The surface this minibinder covers is made of a helical stretch and a neighboring strand, where hydrophobic side chains lie among glutamines and charged residues. It belongs to a tail assembly chaperone protein from unclassified Schitoviridae.

Target sequence: MTSIKAPVKRKHFRFWAGEVTMVIDGGNGELAPLTVKTNCMTVVGDKDKLLPNDIAKAQQTLQVTVYKTMGDEFSKVKDVIAVTILFSTYMGYLSDEELKITTQQQEVEAKEPPAAANDPYSK

Starting binder, 91 residues: GAIESDDGYAIVIAPRRIGENELRANVYIFPPNSFEPKKVTVEFKEGEPVKFKVILKSGKVLEFKALVFPDKRVLYVRFEGKDYAFPLKDN

This is the structural model for those sequences.
Amino acid sequence: MTSIKAPVKRKHFRFWAGEVTMVIDGGNGELAPLTVKTNCMTVVGDKDKLLPNDIAKAQQTLQVTVYKTMGDEFSKVKDVIAVTILFSTYMGYLSDEELKITTQQQEVEAKEPPAAANDPYSK
Amino acid sequence: GAIESDDGYAIVIAPRRIGENELRANVYIFPPNSFEPKKVTVEFKEGEPVKFKVILKSGKVLEFKALVFPDKRVLYVRFEGKDYAFPLKDN
């Protein structure tokens, strides 16, 4: 019987930014288009290679991210008609904990640009 | 947040109370290789176990077991031998 100790797992993470174009129920059965810009991170198998499955996973993850952003409003979505990847970059070989720190810093920066981006204030 | 199936589907379940002991769960299924998410709505009563299946265009069957305890505000879901919890919203 061996004692199990989990080593810190590192994975290749890739950042993706894109748009999800949907058809929503606008109320009285009228359908309307909606495009939401969002981003995500995914695990990839290689720093330098992008496989078709990596792109498909990113597009799937962007859609799940739109669900999280829209909350209750996502119930109005009838269909997703396009997922457009606008930008992608390799983020690093990181543990989940290291990824949380990196993602948090980038997310804060992206959410505060109205006051001349990268003006990090602390309360 | 999301269930990940063994074969790459992402599944999100949004349960909501819609009446006395009545619940509605919207099940959003995001396939690994297409943009065609599927939405399935399941209605059931509090305290009753529910089994339901979603049959995808490919013929794949996703089977879920779900239960809300009367005094809890959480839907419990078992899928592919794993347990998940989704917050229950009020109408």

All structures and binding changes here are computed, not measured. Each mutant is compared with the working design, the best so far, and its changes are kept only if it improves on that design. Target residues are always identified as such; all others are the binder's.

Can you tell me whether the Lys39→Leu, Lys89→Ala mutant binds less or more avidly than the starting design?

Prediction: less avidly. Lys39, on strand 4, only grazes target Ser75, but the loop residue Lys89 forms a salt bridge with target Asp72. Alanine cannot supply that charge, a plausible cost, though the mutant cannot be placed reliably on the target.

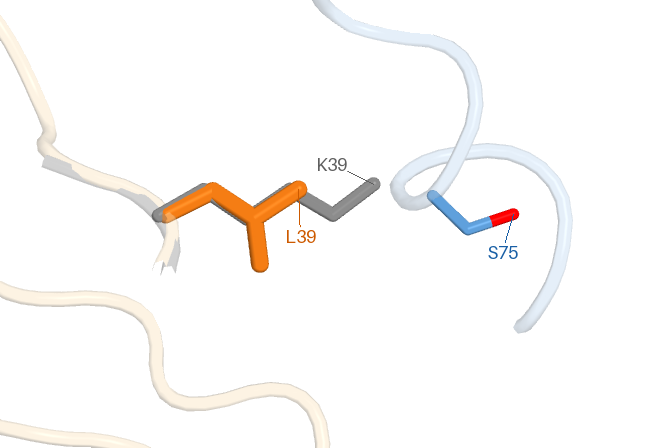
Lys39→Leu is overlaid on the earlier pose near target Ser75, with the old side chain gray, the new one orange and the target blue. Dashes in these pictures mark polar contacts in a single prediction; the text counts only contacts that most of the models share.

What is the net effect of Arg16→Gln, Asn26→Thr, Tyr28→Arg and Lys89→Glu?

Prediction: a net loss in binding. Arg16 and Lys89 both pair with target Asp72, Tyr28 on strand 3 rests against target Tyr67 and Phe74, and Asn26 has no steady contact. The new arrangement is uncertain, but losing aromatic packing and facing an acid with another acid could both hurt.

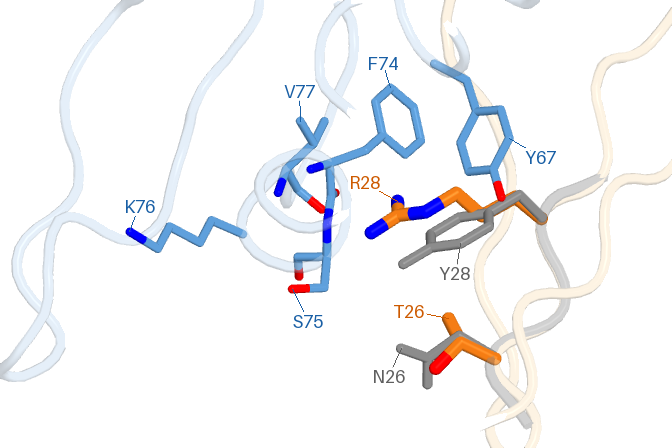
Tyr28→Arg and Asn26→Thr are overlaid on the earlier pose near target Tyr67 and Phe74.

Does the Phe30→Leu, Ser34→Gln mutant bind less well than the working design?

Prediction: yes, less well. Phe30, on strand 3, lies against target Gln63, Val64 and Phe74 and makes a backbone hydrogen bond to target Gln60, while Ser34 merely brushes target Gln63. No dependable pose emerges; leucine may cover this patch less fully than a flat ring.

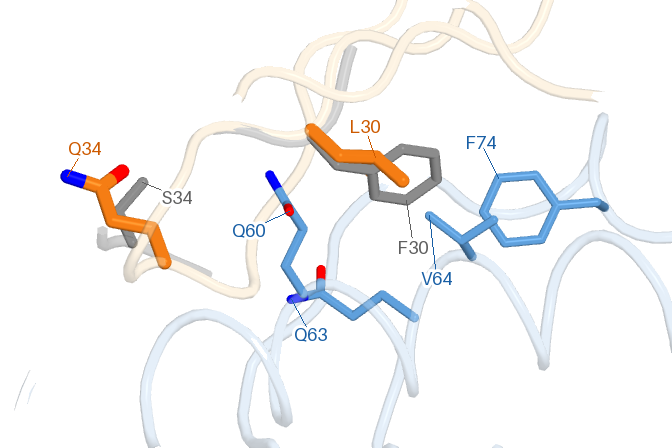
Phe30→Leu and Ser34→Gln are overlaid on the earlier pose near target Gln63, Val64 and Phe74.

With Phe30→His and Phe35→Pro, does the binder hold on less or more avidly?

Prediction: less avidly. Histidine keeps a ring at position 30 but makes it polar. Phe35 packs against target Gln59 and Val83, and proline could both lose that packing and distort strand 4. Without a reliable pose, both explanations remain guesses.

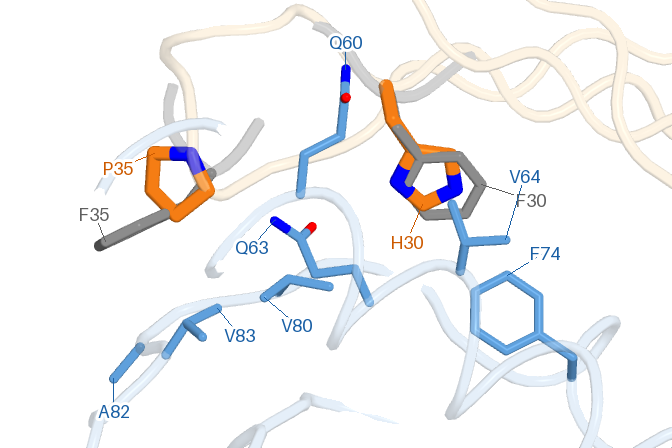
Phe30→His and Phe35→Pro are overlaid on the earlier pose near target Val64, Phe74 and Val83.

What do Ala10→Ser, Asn26→Gln, Phe30→Ser and Phe35→Asp do to binding overall?

Prediction: a net loss. Ala10, on strand 2, touches target Gln60, whereas Asn26 has no steady partner. The mutant's contacts are unresolved, but replacing both phenylalanines with small polar residues probably strips away useful hydrophobic surface.

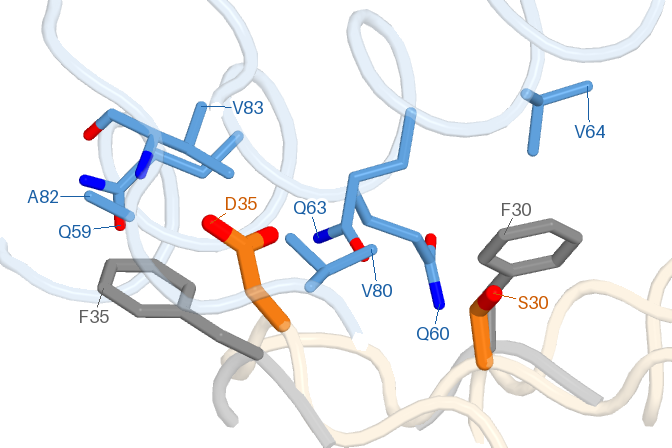
Phe30→Ser and Phe35→Asp are overlaid on the earlier pose near target Gln59, Val64 and Val83.

Is binding poorer with Tyr9→Phe and Ser34→Arg?

Prediction: no, it is better. Before and after, position 9 only skims target Gln60, and position 34 target Gln63. New packing appears elsewhere: Val12 on target Val64, Ala14 on target Tyr67 and Pro32 on target Ala56. The benefit may therefore be indirect. Both changes enter the working design.

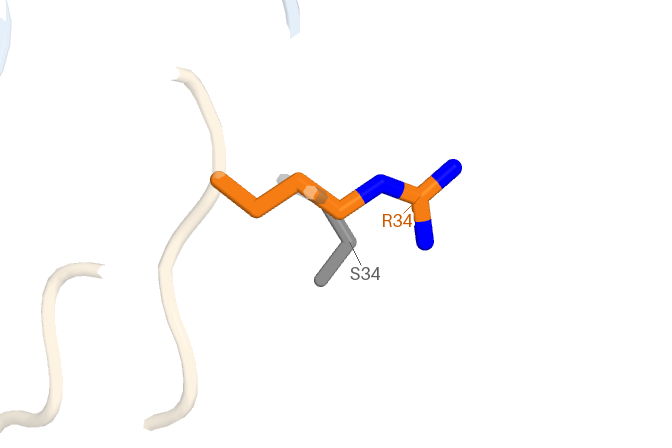
Ser34→Arg is shown with the old binder overlaid on the new pose and no target residue close enough to draw.

Would you expect the Ala10→His, Pro49→Ala mutant to bind less or more avidly?

Prediction: far less avidly. Ala10 sits against target Gln60, and the loop residue Pro49 against target Tyr121 and Lys123. Histidine may crowd a space suited to a methyl group, or the loop may need its proline; there is no trustworthy pose to decide.

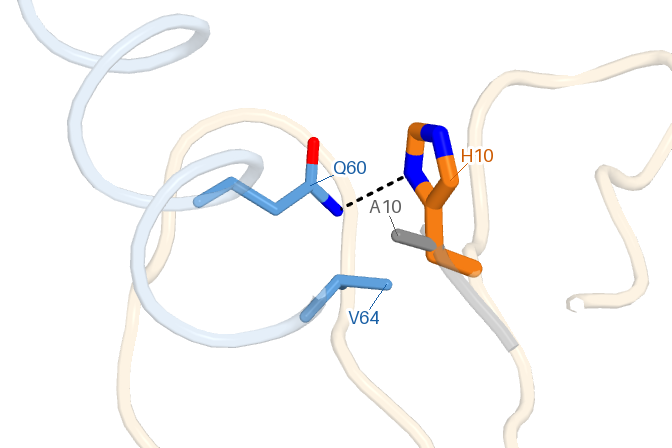
Ala10→His is shown with target Gln60 and Val64.

Where does binding end up after Pro31→Asn and Ala85→Glu?

Prediction: at a net gain. Pro31 only brushes target Gln60 and Gln63, whereas Asn31 makes a backbone hydrogen bond to the latter. On strand 8, Glu85 trades a faint touch on target Ala110 for a salt bridge with target Lys111. Pro32 also gains packing on target Gln59, although packing on target Glu112, Pro113 and Pro114 is lost. Either new polar contact could help, and both changes are kept.

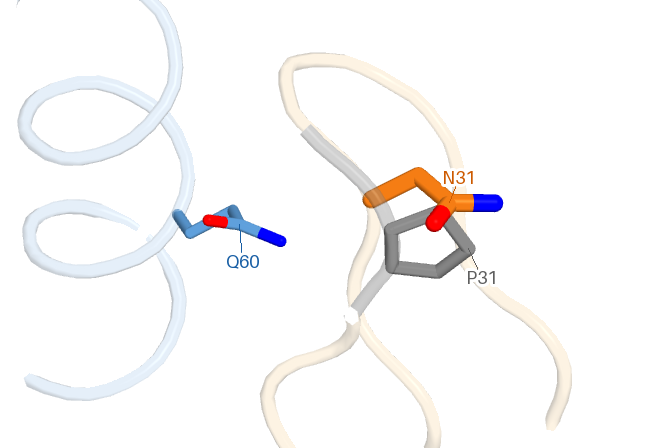
Pro31→Asn is shown with target Gln60.

Does the Tyr28→Gln, Phe30→Ile mutant bind less well?

Prediction: yes, far less well. The two original rings together cover target Gln63, Val64, Tyr67 and Phe74. The mutant finds no convincing placement, perhaps because a polar amide and a branched aliphatic group cannot rebuild that aromatic cluster.

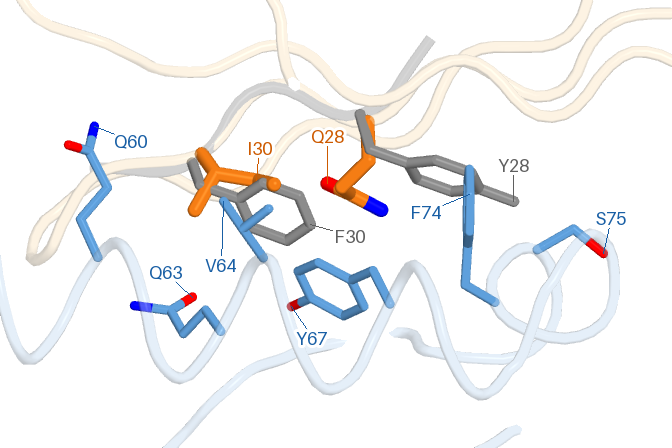
Phe30→Ile and Tyr28→Gln are shown with target Val64, Tyr67 and Phe74.

Do Glu4→Tyr and Asp90→Glu make the design bind less or more avidly?

Prediction: about equally avidly. On strand 1, Glu4's salt bridge with target Lys57 gives way to tyrosine packing on that lysine and hydrogen bonding to target Thr61, possibly an even trade. Position 90 has no steady contact either way. Elsewhere, contacts form with target Ala110 and Lys111, while Phe35 loses target Phe74. Neither change is kept.

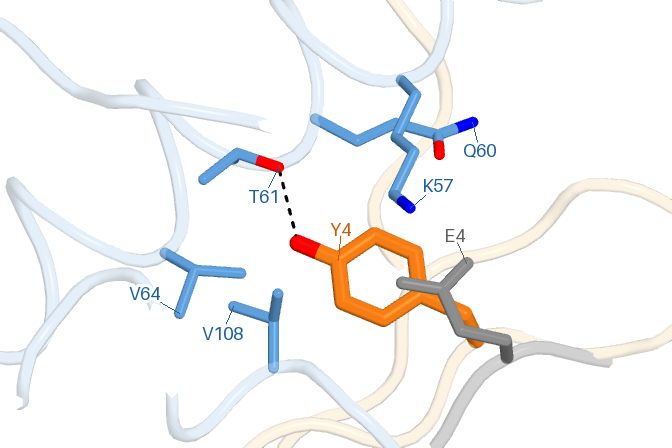
Glu4→Tyr is shown with target Lys57 and Thr61.

What is the net result of Tyr76→Met and Glu85→Phe?

Prediction: a loss in binding. Position 76, on strand 7, gives up a light touch on target Tyr121. Phe85 packs against target Pro113, which may be poor compensation for the lost salt bridge with target Lys111.

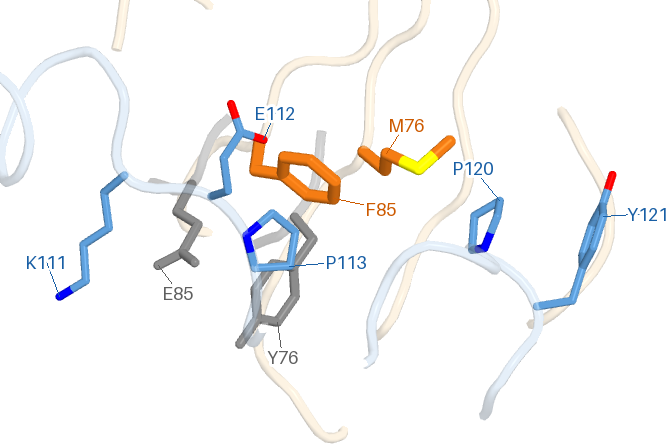
Glu85→Phe and Tyr76→Met are shown with target Lys111, Pro113 and Tyr121.

Do Phe30→Ile and Lys51→Arg weaken binding?

Prediction: yes, greatly. Ile30 keeps the backbone hydrogen bond to target Gln60 and the packing on target Gln63, but no longer reaches target Val64 or Phe74. Position 51 makes no steady contact in either form, so the lost hydrophobic packing is the likelier cause, though it is not tested alone.

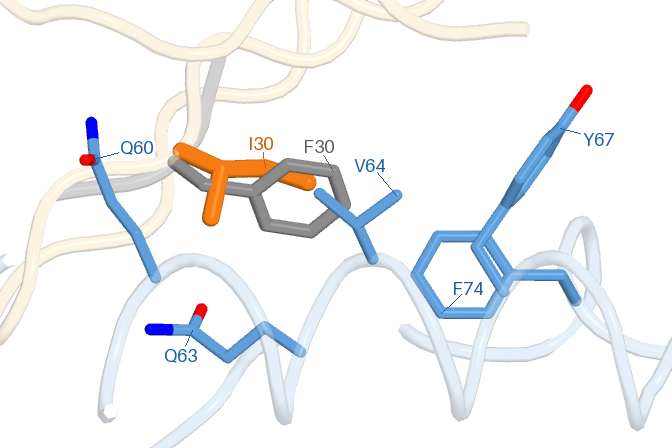
Phe30→Ile is shown with target Gln60, Gln63, Val64 and Phe74.

Will the Phe35→Leu, Glu85→Arg mutant bind less or more avidly?

Prediction: far less avidly. In the working design, Phe35 now lies along target Phe74 and target residues Val77 through Val80, while Glu85 pairs with target Lys111. The mutant's pose is uncertain; leucine may fit that surface poorly, and arginine may repel the lysine.

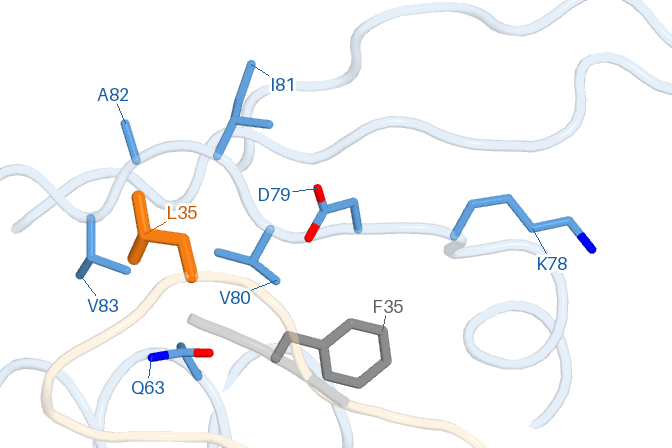
Phe35→Leu is overlaid on the earlier pose near target Lys78, Asp79 and Val80.

On balance, what follows from Asn31→Phe and Lys39→Ile?

Prediction: a net gain in binding. Phe31 makes the same backbone hydrogen bond to target Gln63 as asparagine, and position 39 has no steady contact before or after. The contacts do not explain the gain, although both new residues generally suit strands. Both changes go forward.

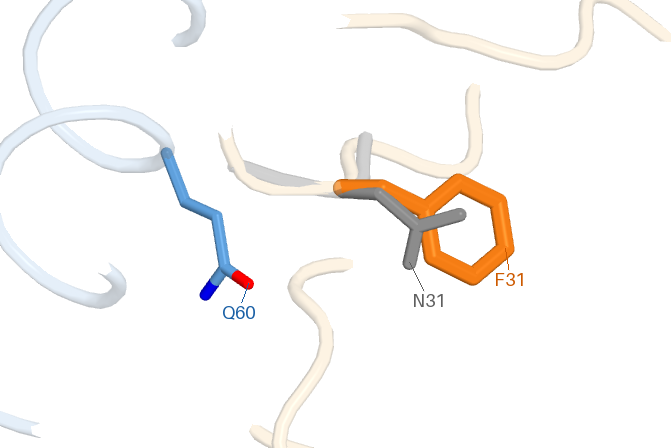
Asn31→Phe is shown with target Gln60.

Does the Pro37→Arg, Lys72→Glu mutant hold the target less well?

Prediction: yes, less well. Where proline has no steady contact, Arg37 reaches from strand 4 to hydrogen bond with the backbone of target Phe74 and Val77. The binder's loop position 72 stays unengaged. These contacts leave the loss unexplained: added hydrogen bonds do not guarantee improvement.

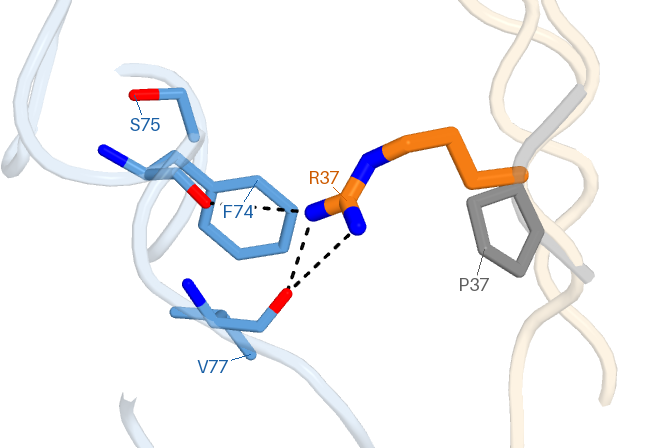
Pro37→Arg is shown near target Phe74, Ser75 and Val77, with the old binder overlaid on the new pose.

Is binding less or more avid with Asn33→Gln and Phe35→Tyr?

Prediction: less avid. Loop position 33 still makes only glancing contacts. Tyr35 retains phenylalanine's packing and adds a hydrogen bond to the backbone of target Val77, so the contacts show no obvious defect. Perhaps taking the hydroxyl out of water costs more than that bond returns.

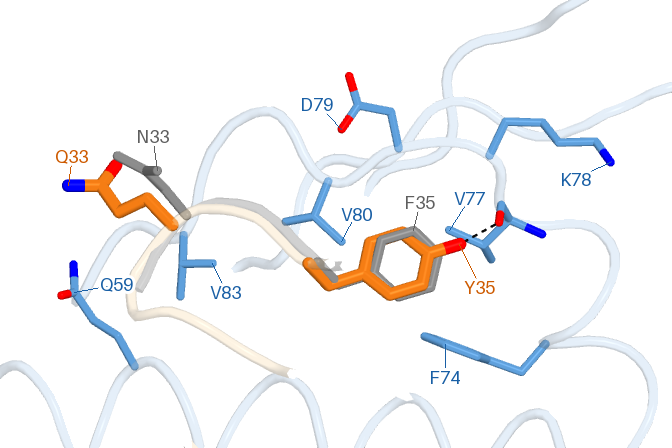
Phe35→Tyr and Asn33→Gln are shown near target Gln59, Phe74 and Val77, with the old binder overlaid on the new pose.

What is the combined effect of Arg16→Lys, Phe31→Pro, Asn33→Gly and Val74→Ile?

Prediction: a large loss in binding. Lys16 drops the salt bridge with target Asp72, position 31 moves its backbone hydrogen bond from target Gln63 to target Gln60, and Gly33 bonds through its backbone to target Ala56 and Gln63. Binder position 74 remains unengaged. The whole binder shifts, and despite some new contacts, Ala2 and Val12 leave target Val64 and Pro32 leaves target Ala56. Proline and glycine may reshape the backbone at the expense of this packing.

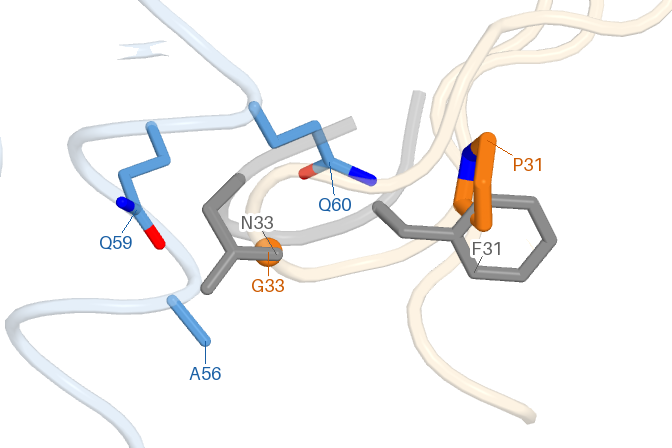
Asn33→Gly and Phe31→Pro are shown near target Ala56, Gln59 and Gln60, with the old binder overlaid on the new pose.

Does the Glu4→Tyr, Phe35→Met, Pro37→Arg, Val74→Thr mutant bind less well?

Prediction: no, it binds better. Tyr4 again replaces a salt bridge with packing on target Lys57 and a hydrogen bond to target Thr61. Flexible Met35 covers less than phenylalanine but retains target Phe74 and Val80. Arg37 bonds to the backbone of target Ser75, though near the like charge of target Lys78, and Thr74 has no steady contact. Meanwhile Arg16 loses target Asp72, and Pro32 loses target Gln60. Tyr4 and Arg37 have each appeared in mutants that did not improve, so context may matter, and no single change earns the credit. All four are kept.

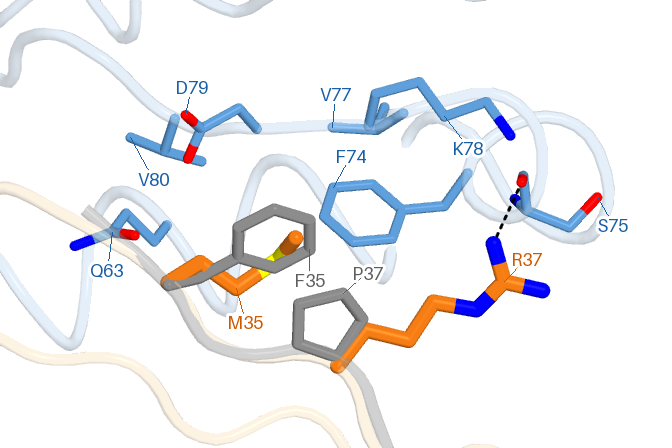
Phe35→Met and Pro37→Arg are shown near target Phe74, Ser75, Lys78 and Val80, with the old binder overlaid on the new pose.

Can you say whether the Pro32→Phe, Met35→Ile mutant binds less or more avidly?

Prediction: less avidly. Phe32 preserves the packing on target Ala56 and Gln59 and the backbone hydrogen bond to target Gln63. Ile35 keeps methionine's partners and adds target Asp79, while Phe30 gains target Tyr67. Nothing in these contacts accounts for the loss; the loop may miss proline's rigidity, or branched isoleucine may fit less comfortably.

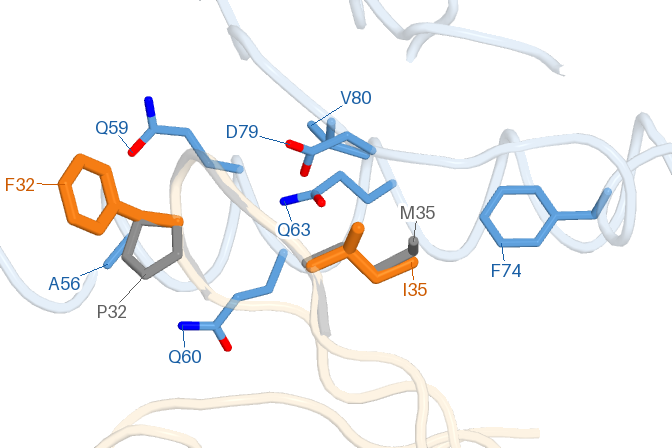
Pro32→Phe and Met35→Ile are shown with target Ala56, Gln59, Phe74 and Val80.

The best design overall therefore carries Glu4→Tyr, Tyr9→Phe, Pro31→Phe, Ser34→Arg, Phe35→Met, Pro37→Arg, Lys39→Ile, Val74→Thr and Ala85→Glu. It is predicted to bind far better than the start, and its interface is modelled with confidence.

Final sequence: GAIYSDDGFAIVIAPRRIGENELRANVYIFFPNRMERKIVTVEFKEGEPVKFKVILKSGKVLEFKALVFPDKRTLYVRFEGKDYEFPLKDN

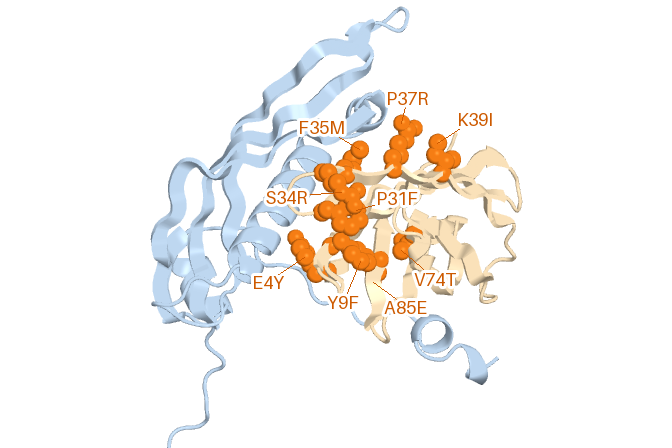
The final complex shows the target in pale blue and the binder in pale orange, with side chains that differ from the start as orange spheres.

What, then, does this target want from a binder? Because the changes always come in groups, each preference is an inference. The predictions favor aromatic rings at binder positions 28 and 30, supported by Val12, over the patch formed by target Val64, Tyr67 and Phe74. They favor phenylalanine or methionine at position 35, against target Phe74 and Val80, and a backbone at positions 31 and 32 that hydrogen bonds to target Gln63, with Pro32 resting on target Ala56 and Gln59.

Around that center, they favor a small Ala10, a positive Lys89 facing target Asp72, and a negative Glu85, which pairs with target Lys111 in intermediate designs. Position 4 accepts glutamate or tyrosine beside target Lys57. The predictions discourage polar or aliphatic replacements for Phe30, removing the ring at 28, reversing the charge at 85 or 89, and combining proline at 31 with glycine at 33. At position 35, hydrophobicity alone seems insufficient: mutants bearing leucine or isoleucine there are predicted to bind less well, as are those with tyrosine, proline or aspartate.